Biochemist: The target is a putative bacterial pterin-4-alpha-carbinolamine dehydratase.

Target sequence: MADKGLATDTEIQAALAELPGWKRQNNSLQKTFDLKGFKAAMAFAGTVGELADRADHHPDILIQFHKVTITTSSHDKGGITDRDFRLARQIEAAAKDQMA

Starting minibinder sequence: MSEEERRIREFAEGLSPEEVVKLIGELIIEVSGLIARLKDEETRRVLQEAEDRIFRRFLEAAKKKKPKEYLVEAAVQLEALLEVVKRKLEEQ

Predicted structure:
Amino acid sequence: MADKGLATDTEIQAALAELPGWKRQNNSLQKTFDLKGFKAAMAFAGTVGELADRADHHPDILIQFHKVTITTSSHDKGGITDRDFRLARQIEAAAKDQMA
Amino acid sequence: MSEEERRIREFAEGLSPEEVVKLIGELIIEVSGLIARLKDEETRRVLQEAEDRIFRRFLEAAKKKKPKEYLVEAAVQLEALLEVVKRKLEEQ
């Protein structure tokens, strides 16, 4: 079993099956969201920021015009933890609300 | 067991293991999104911990290729949690 809190490679693979479009990148979870223009991208990034503050767990947010790339990891643990999976799921829920 | 839990169990028992995994993904994303909307920090923390436990059991079941009934149980537990979160949201 991996260190308490850190997800193993097998656990990450299984979790990614439940996170459409997310991938493992450099000990992080990452996904790029394509929004309907810059204003929508900024609004989505703001929503992600609010989710991060509530979770007290903050991802990297990169805005490139209509695209927002979210990268999350648990730097204090040196990898991916439940906090990263939870944040990713919350971001997915927010994205579904925007893209429906 | 609530009527919704019984209903989702019966539904999931008719699915292939792969279809149950897809159902779990849909449920856990919905639960996670609704938990994030809760204003009370302690309630949010407690329900997030419950979600984490269910998700960890799912990951273990998938990793060890346990029988479909273990996946079905995860789906039932997520439905039960979803109903709790919905009720908490209605109270705020």
């Amino acid at each position: 079993m991996a260190d308490k809190g850190l997800a193993t490679d097998t656990e990450i693979q299984a979790a990614l099956a439940e996170l459409p479009g997310w991938k493992r990148q450099n000990n992080s979870l990452q996904k790029t969201f394509d929004l309907k223009g810059f204003k929508a991208a900024m609004a989505f990034a703001g929503t992600v920021g609010e989710l991060a503050d509530r979770a007290d767990h903050h991802p990297d947010i990169l805005i490139q015009f209509h695209k927002v790339t979210i990268t999350t990891s648990s730097h204090d643990k040196g990898g991916i933890t439940d906090r990263d999976f939870r944040l990713a799921r919350q971001i997915e829920a927010a994205a579904k609300d925007q893209m429906a | 067991m609530s009527e919704e839990e019984r209903r989702i169990r019966e539904f999931a028992e008719g699915l292939s293991p792969e279809e149950v995994v897809k159902l779990i993904g849909e449920l856990i994303i919905e639960v996670s999104g609704l938990i994030a909307r809760l204003k009370d920090e302690e309630t949010r923390r407690v329900l997030q911990e419950a979600e984490d436990r269910i998700f960890r059991r799912f990951l273990e079941a998938a990793k060890k290729k346990k029988p479909k009934e273990y996946l079905v149980e995860a789906a039932v537990q997520l439905e039960a949690l979803l109903e709790v979160v919905k009720r908490k949201l209605e109270e705020q």

Structural biologist: All the structures and binding outcomes here are computed predictions, not measurements.

Biochemist: In your view, is the binder swap V21R a predicted gain or loss for binding?

Structural biologist: A predicted gain. In the binder's second helix, valine and arginine both only graze the target's E18. A positive charge near that glutamate may help, though no salt bridge appears. This becomes the working design, which changes only when a variant improves on it.

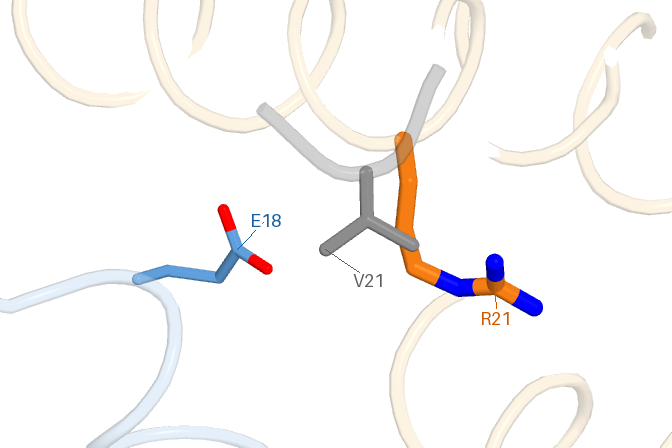
V21R near target E18, with the old side chain gray, the new one orange and the target blue. Only one of the repeated predictions is pictured each time, with dashes for its possible hydrogen bonds; some don't hold up in repeat predictions, and the text doesn't count them.

Biochemist: How would predicted binding shift if the binder took on I28L?

Structural biologist: It would probably strengthen a great deal, so the swap stays. In helix 2, isoleucine rests against target R89, while leucine only brushes it. Binder I29 gains packing against that arginine, and binder D52 loses its salt bridge to it. Leucine generally suits a helix better, but the contacts don't explain so large a gain.

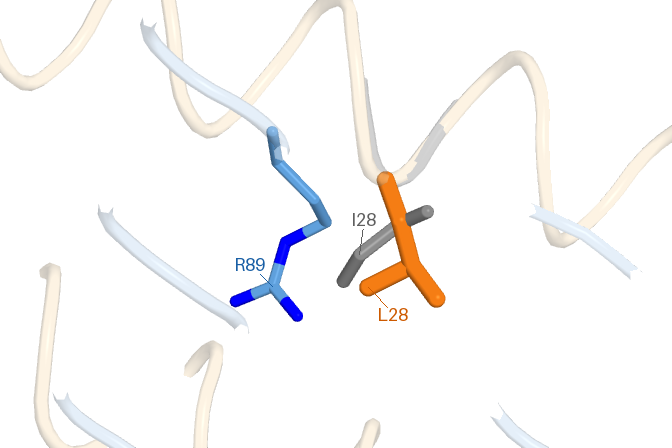
I28L beside target R89.

Biochemist: Would L59I leave predicted binding any different from the working design's?

Structural biologist: No, essentially no different in the model. Both side chains reach from helix 3 to target E11, A14 and A15, so the patch seems to accept either isomer. Leucine remains.

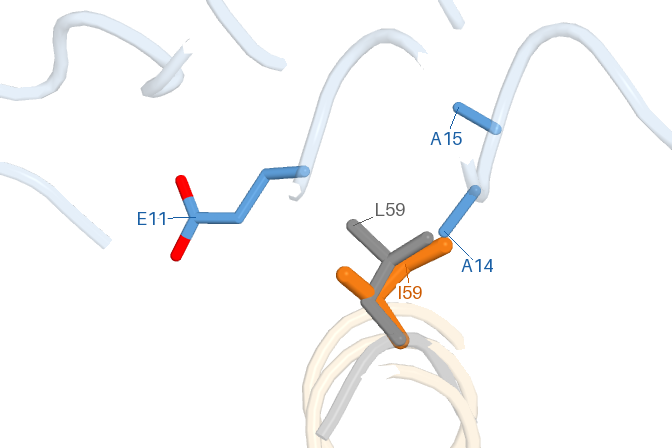
L59I with target E11, A14 and A15.

Biochemist: With R21V, would you expect a stronger or weaker binder?

Structural biologist: Weaker, by prediction. Either residue barely reaches target E18, but the reversal agrees with the earlier comparison, perhaps because a longer-range attraction is lost. The binder keeps R21.

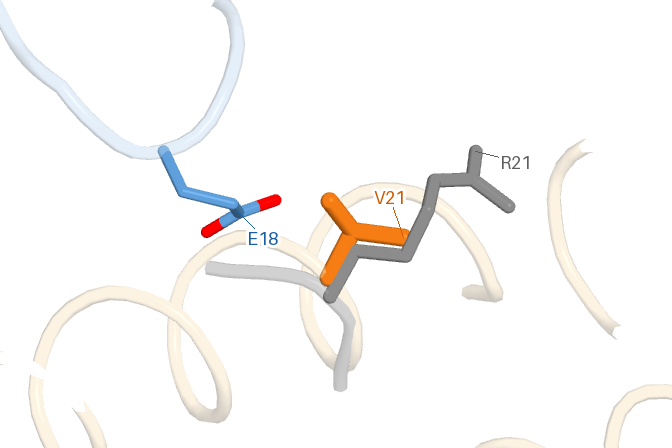
R21V near target E18.

Biochemist: In what direction, if any, would R37K, Q48E and A62V together move predicted binding?

Structural biologist: Upward, in the model. In helix 2, the old arginine skims target R54, whereas lysine forms a salt bridge with target D97. In helix 3, glutamate keeps glutamine's packing against target R86 and adds a salt bridge, while valine settles against target A14, which alanine hardly reaches. Binder D52 also gains packing with target D82, and binder F58 loses it with target E18. All three swaps join the working design, and none can be credited alone.

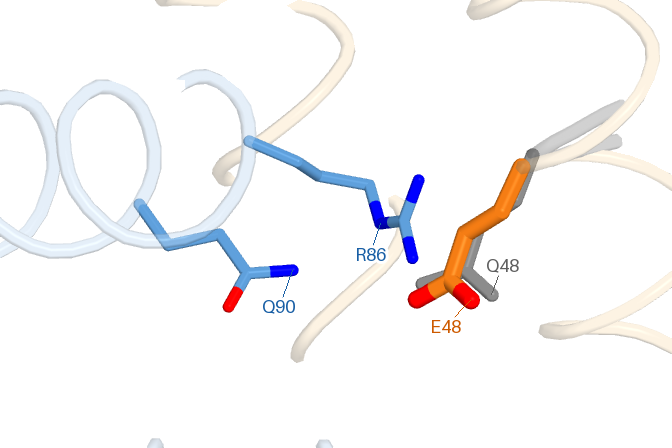
Q48E with target R86 and Q90.

Biochemist: Is K39D expected to make this a better binder?

Structural biologist: No, it is predicted to be no different. In the binder's loop between helices 2 and 3, lysine just brushes target R54 and aspartate forms a salt bridge with it. The cost of shedding water may offset that attraction. Lysine stays.

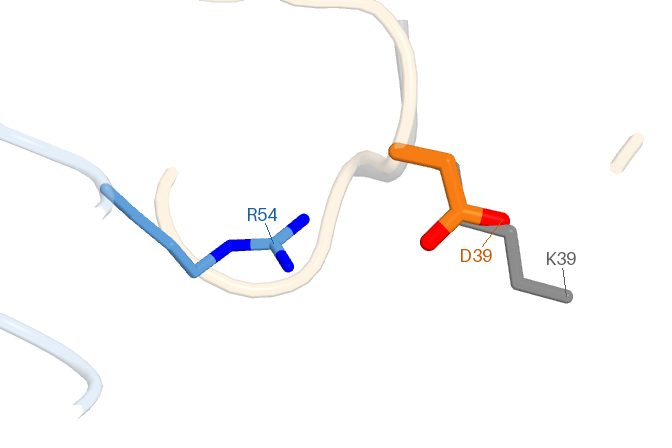
K39D beside target R54.

Biochemist: Is L38V a gain or a loss for modelled binding?

Structural biologist: Seemingly neither; the prediction is a wash. Either loop residue makes a backbone hydrogen bond to target R54. Binder R44 and R45 add hydrogen bonds to that arginine's backbone, with no evident benefit.

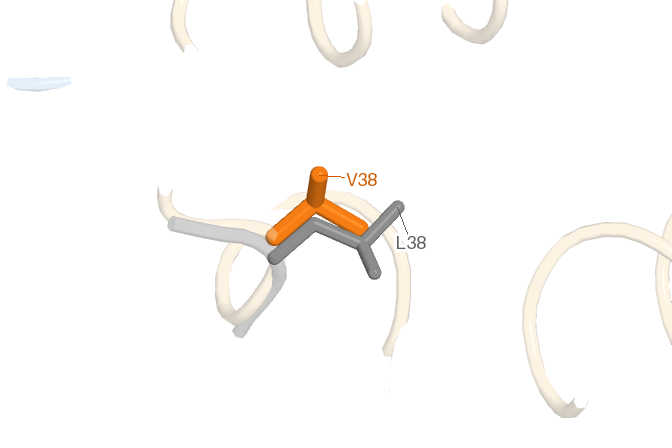
L38V, with no target residue near enough to draw.

Biochemist: How would modelled binding shift with L38G?

Structural biologist: It would probably not shift. The bond to target R54 survives, and binder K63 gains a salt bridge with target E11. Since even glycine serves, this position appears to work through its backbone. The working design retains leucine.

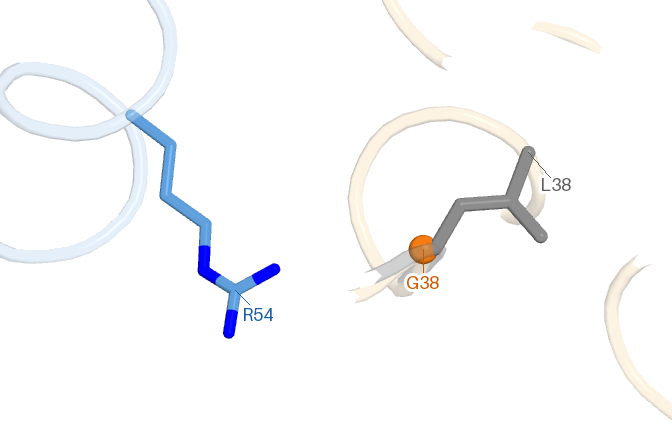
L38G beside target R54.

Biochemist: Would you expect F55K to bind any differently from the working design?

Structural biologist: Yes, far more weakly, by prediction. The phenylalanine in helix 3 lies against target A15 and F85. With lysine, the binder cannot be placed reliably, so its contacts are unknown. A charge presumably suits that nonpolar patch poorly.

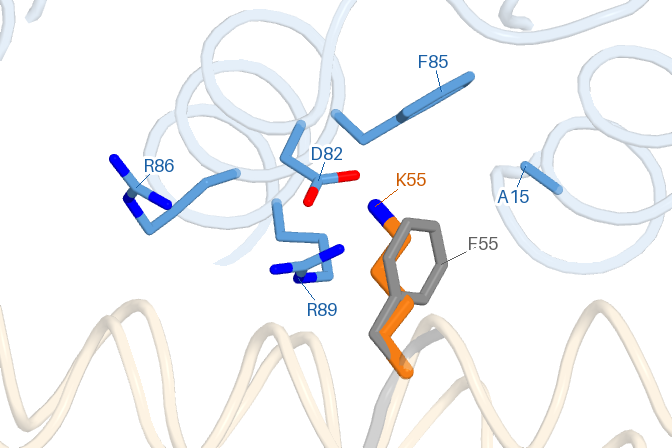
F55K laid onto the earlier design's pose, with target A15, D82, F85, R86 and R89.

Biochemist: With G25M, F55V and F58N together, would you predict a stronger or weaker binder?

Structural biologist: Much weaker, in the model. Methionine in helix 2 meets target E18 and P20, where glycine only skims E18. But valine gives up target A15 and F85, merely grazing R89, and asparagine in helix 3 loses phenylalanine's faint touch on target E18. Binder D52 and V62 also lose their packing against target D82 and A14, respectively. I suspect the missing ring at position 55, though the swaps aren't separated.

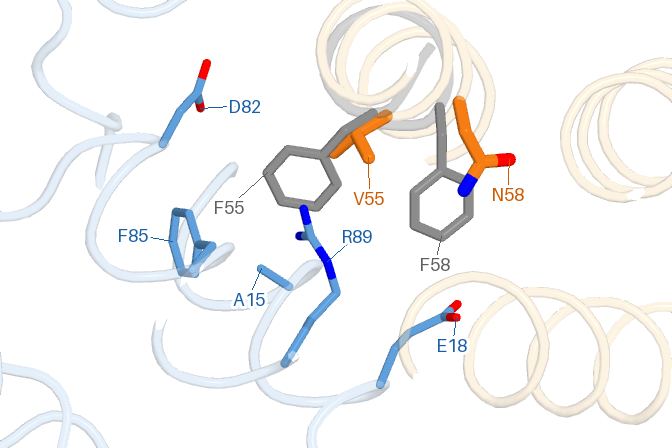
F55V and F58N with target A15, E18, D82, F85 and R89.

Biochemist: Which way, if any, would K22R move computed binding?

Structural biologist: It is predicted to stay put. Both helix 2 residues are positive and scarcely reach target E18. Binder R56 picks up a salt bridge with target E11, without apparent effect.

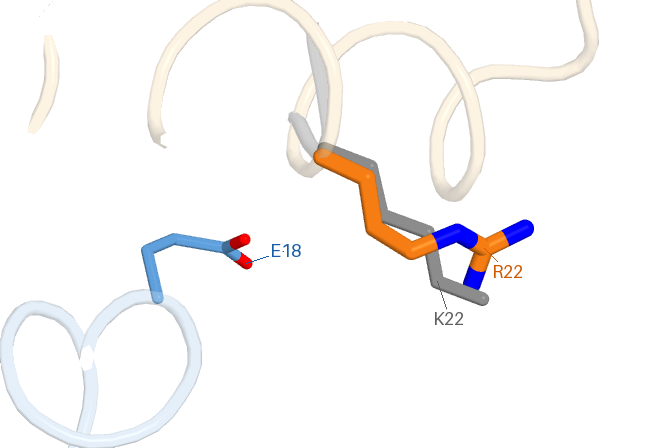
K22R near target E18.

Biochemist: Do G25D, K37E and D52K together improve predicted binding?

Structural biologist: No, the prediction is far worse, with no dependable placement of the binder. Beforehand, binder G25 lies near target E18, binder K37 pairs with target D97, and binder D52 in helix 3 pairs with target R86 while lying against target D82. Each swap could bring like charges together, although lysine might suit target D82. The blame can't be assigned to one.

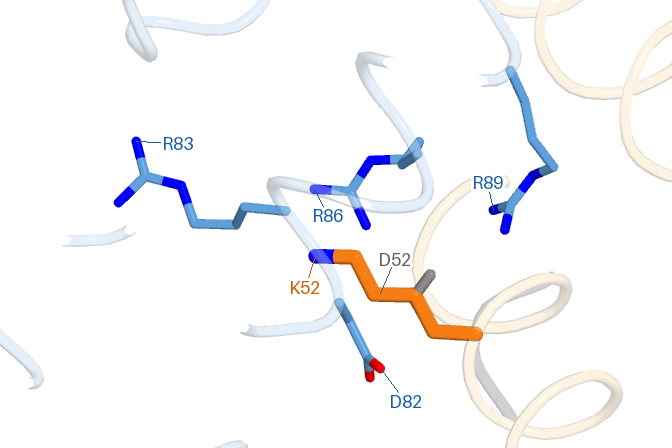
D52K laid onto the earlier design's pose, with target D82, R83, R86 and R89.

Biochemist: Is the design with F55L, R56H and F58K a predicted gain or loss?

Structural biologist: A predicted loss. Along helix 3, leucine leaves target A15 and F85 and only brushes R89. Histidine trades arginine's salt bridge with target D82 for a glancing touch on target M1. Lysine turns a faint contact with target E18 into a salt bridge, and binder E51 gains one with target R86, but binder L28, D52 and L59 all lose packing. New charge pairs apparently don't make up for the looser fit.

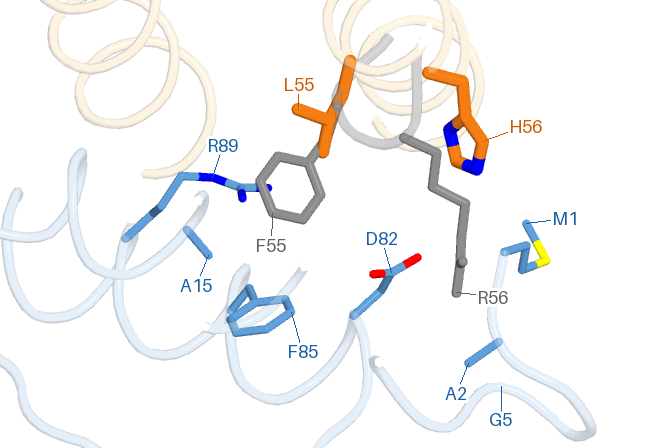
F55L and R56H with target residues including M1, A15, D82, F85 and R89.

Biochemist: How would predicted binding shift if the binder took on L59F?

Structural biologist: It would likely weaken sharply. Phenylalanine keeps leucine's contacts with target A14 and A15 and adds E11. However, binder F55, V62 and K63 lose their packing against target A15, A14 and T10, respectively. Since isoleucine is tolerated, the bulkier ring may be propping the helices apart.

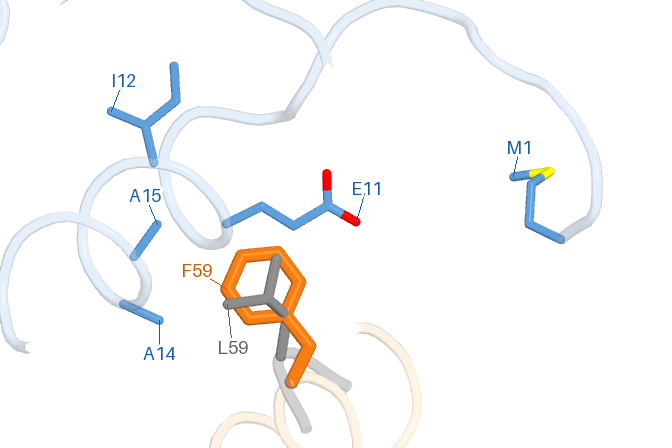
L59F with target M1, E11, I12, A14 and A15.

Biochemist: Would I29Y leave modelled binding any different?

Structural biologist: Yes, it is predicted to be far weaker. From helix 2, isoleucine fits against target R89, E92 and A93. Tyrosine keeps the first two and hydrogen-bonds to the backbone of target E18. Binder R44 and F58 gain contacts, while binder V62 loses its packing with target A14. The ring may be too large for the spot beside target A93.

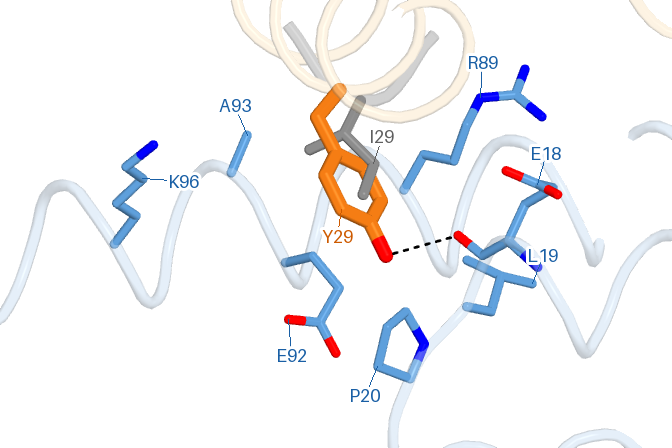
I29Y with target residues including E18, R89, E92 and A93.

Biochemist: If S32D were made, would you expect a stronger or weaker binder?

Structural biologist: Weaker, as modelled. This helix 2 serine nestles against target R89 and hydrogen-bonds to it. Aspartate keeps the packing and makes a salt bridge, and binder L59 gains contact with target E11. Yet binder E48 loses its bridge to target R86, and binder D52 and F55 lose packing with target D82 and A15, respectively. The larger, charged group seems to unsettle its surroundings.

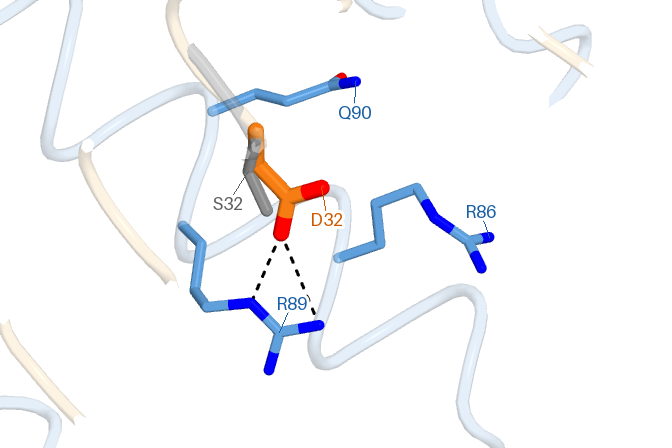
S32D with target R86, R89 and Q90.

Biochemist: In what direction would R56Q move predicted binding, if at all?

Structural biologist: In neither; the prediction holds level. The salt bridge with target D82 becomes a hydrogen bond, and binder L59 adds packing against target E11. A neutral polar partner may be enough here, though arginine stays.

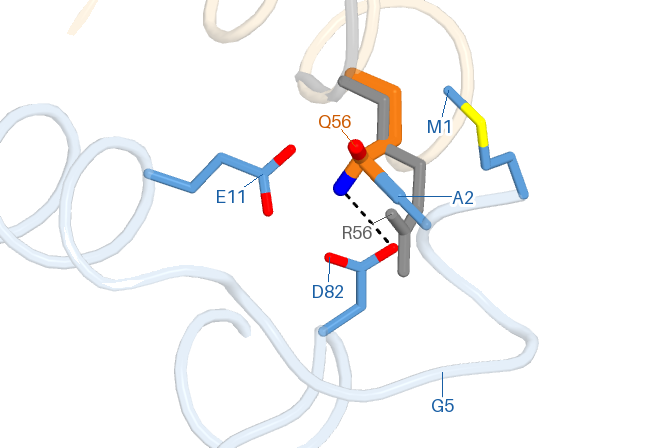
R56Q with target M1, A2, G5, E11 and D82.

Biochemist: Is I29A expected to make a better binder?

Structural biologist: No, a worse one is predicted. Alanine barely reaches target R89 and A93 and misses E92, all of which isoleucine covers. Binder F58 regains packing with target E18, apparently too little to compensate. Taken with tyrosine, this suggests that position 29 needs an intermediate size.

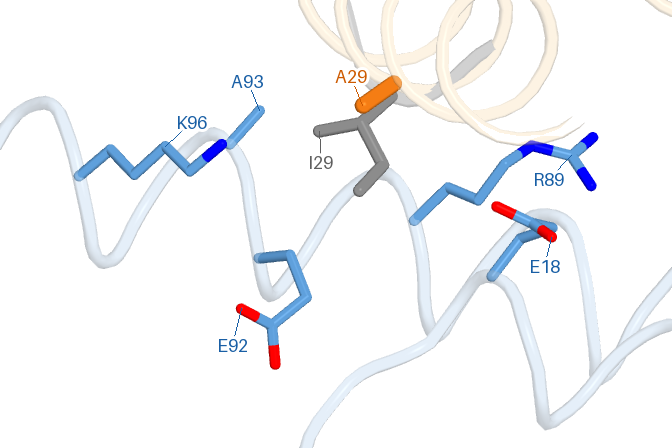
I29A with target E18, R89, E92, A93 and K96.

Biochemist: Would you call L38E a predicted gain or loss?

Structural biologist: Neither; it is modelled as a wash. Glutamate keeps leucine's backbone hydrogen bond to target R54 and forms no salt bridge, again suggesting that the side chain matters little.

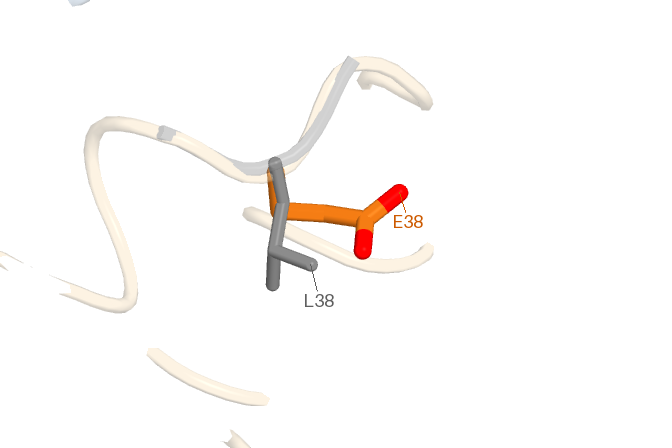
L38E, with no target residue near enough to draw.

Biochemist: Which design is best overall?

Structural biologist: The one carrying V21R, I28L, R37K, Q48E and A62V. It is predicted to bind far better than the start, with a confidently modelled interface.

Its sequence: MSEEERRIREFAEGLSPEEVRKLIGELLIEVSGLIAKLKDEETRRVLEEAEDRIFRRFLEAVKKKKPKEYLVEAAVQLEALLEVVKRKLEEQ

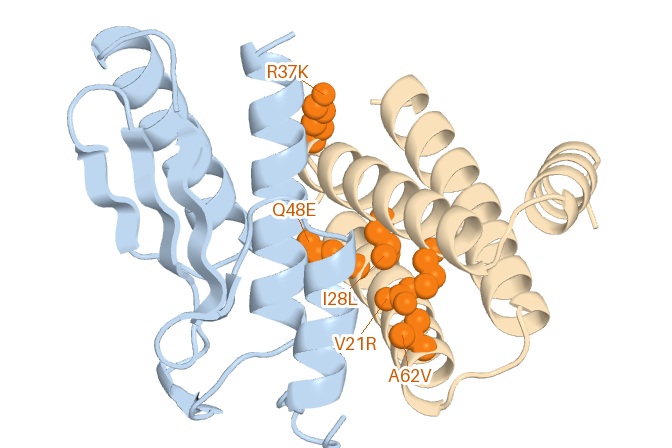
The final complex, with the target pale blue, the binder pale orange and side chains that differ from the start as orange spheres.

Biochemist: What does this target want from a binder?

Structural biologist: The predictions favor closely fitted nonpolar side chains on two helices. On binder helix 3, that means aromatic F55 against target A15 and F85, and leucine or isoleucine at 59 against target A14 and A15. On binder helix 2, it means L28 beside target R89, I29 across target R89, E92 and A93, and also a small polar S32 hydrogen-bonded to that arginine.

Around these, they favor complementary charges: binder E48, E51 and D52 facing target R86 and R89, binder K37 facing target D97, and binder R21 near target E18. Binder K37, E48 and the nonpolar V62 are supported only as a group. Binder position 56 accepts arginine or glutamine, and loop positions 38 and 39 tolerate the swaps tried.

In the binder, the predictions argue against replacing F55, putting aromatic rings at 29 or 59, shrinking 29 to alanine, placing aspartate at 32, or combining an acid at 25 with reversed charges at 37 and 52. They give no reward for an extra salt bridge when the surrounding packing broadly loosens.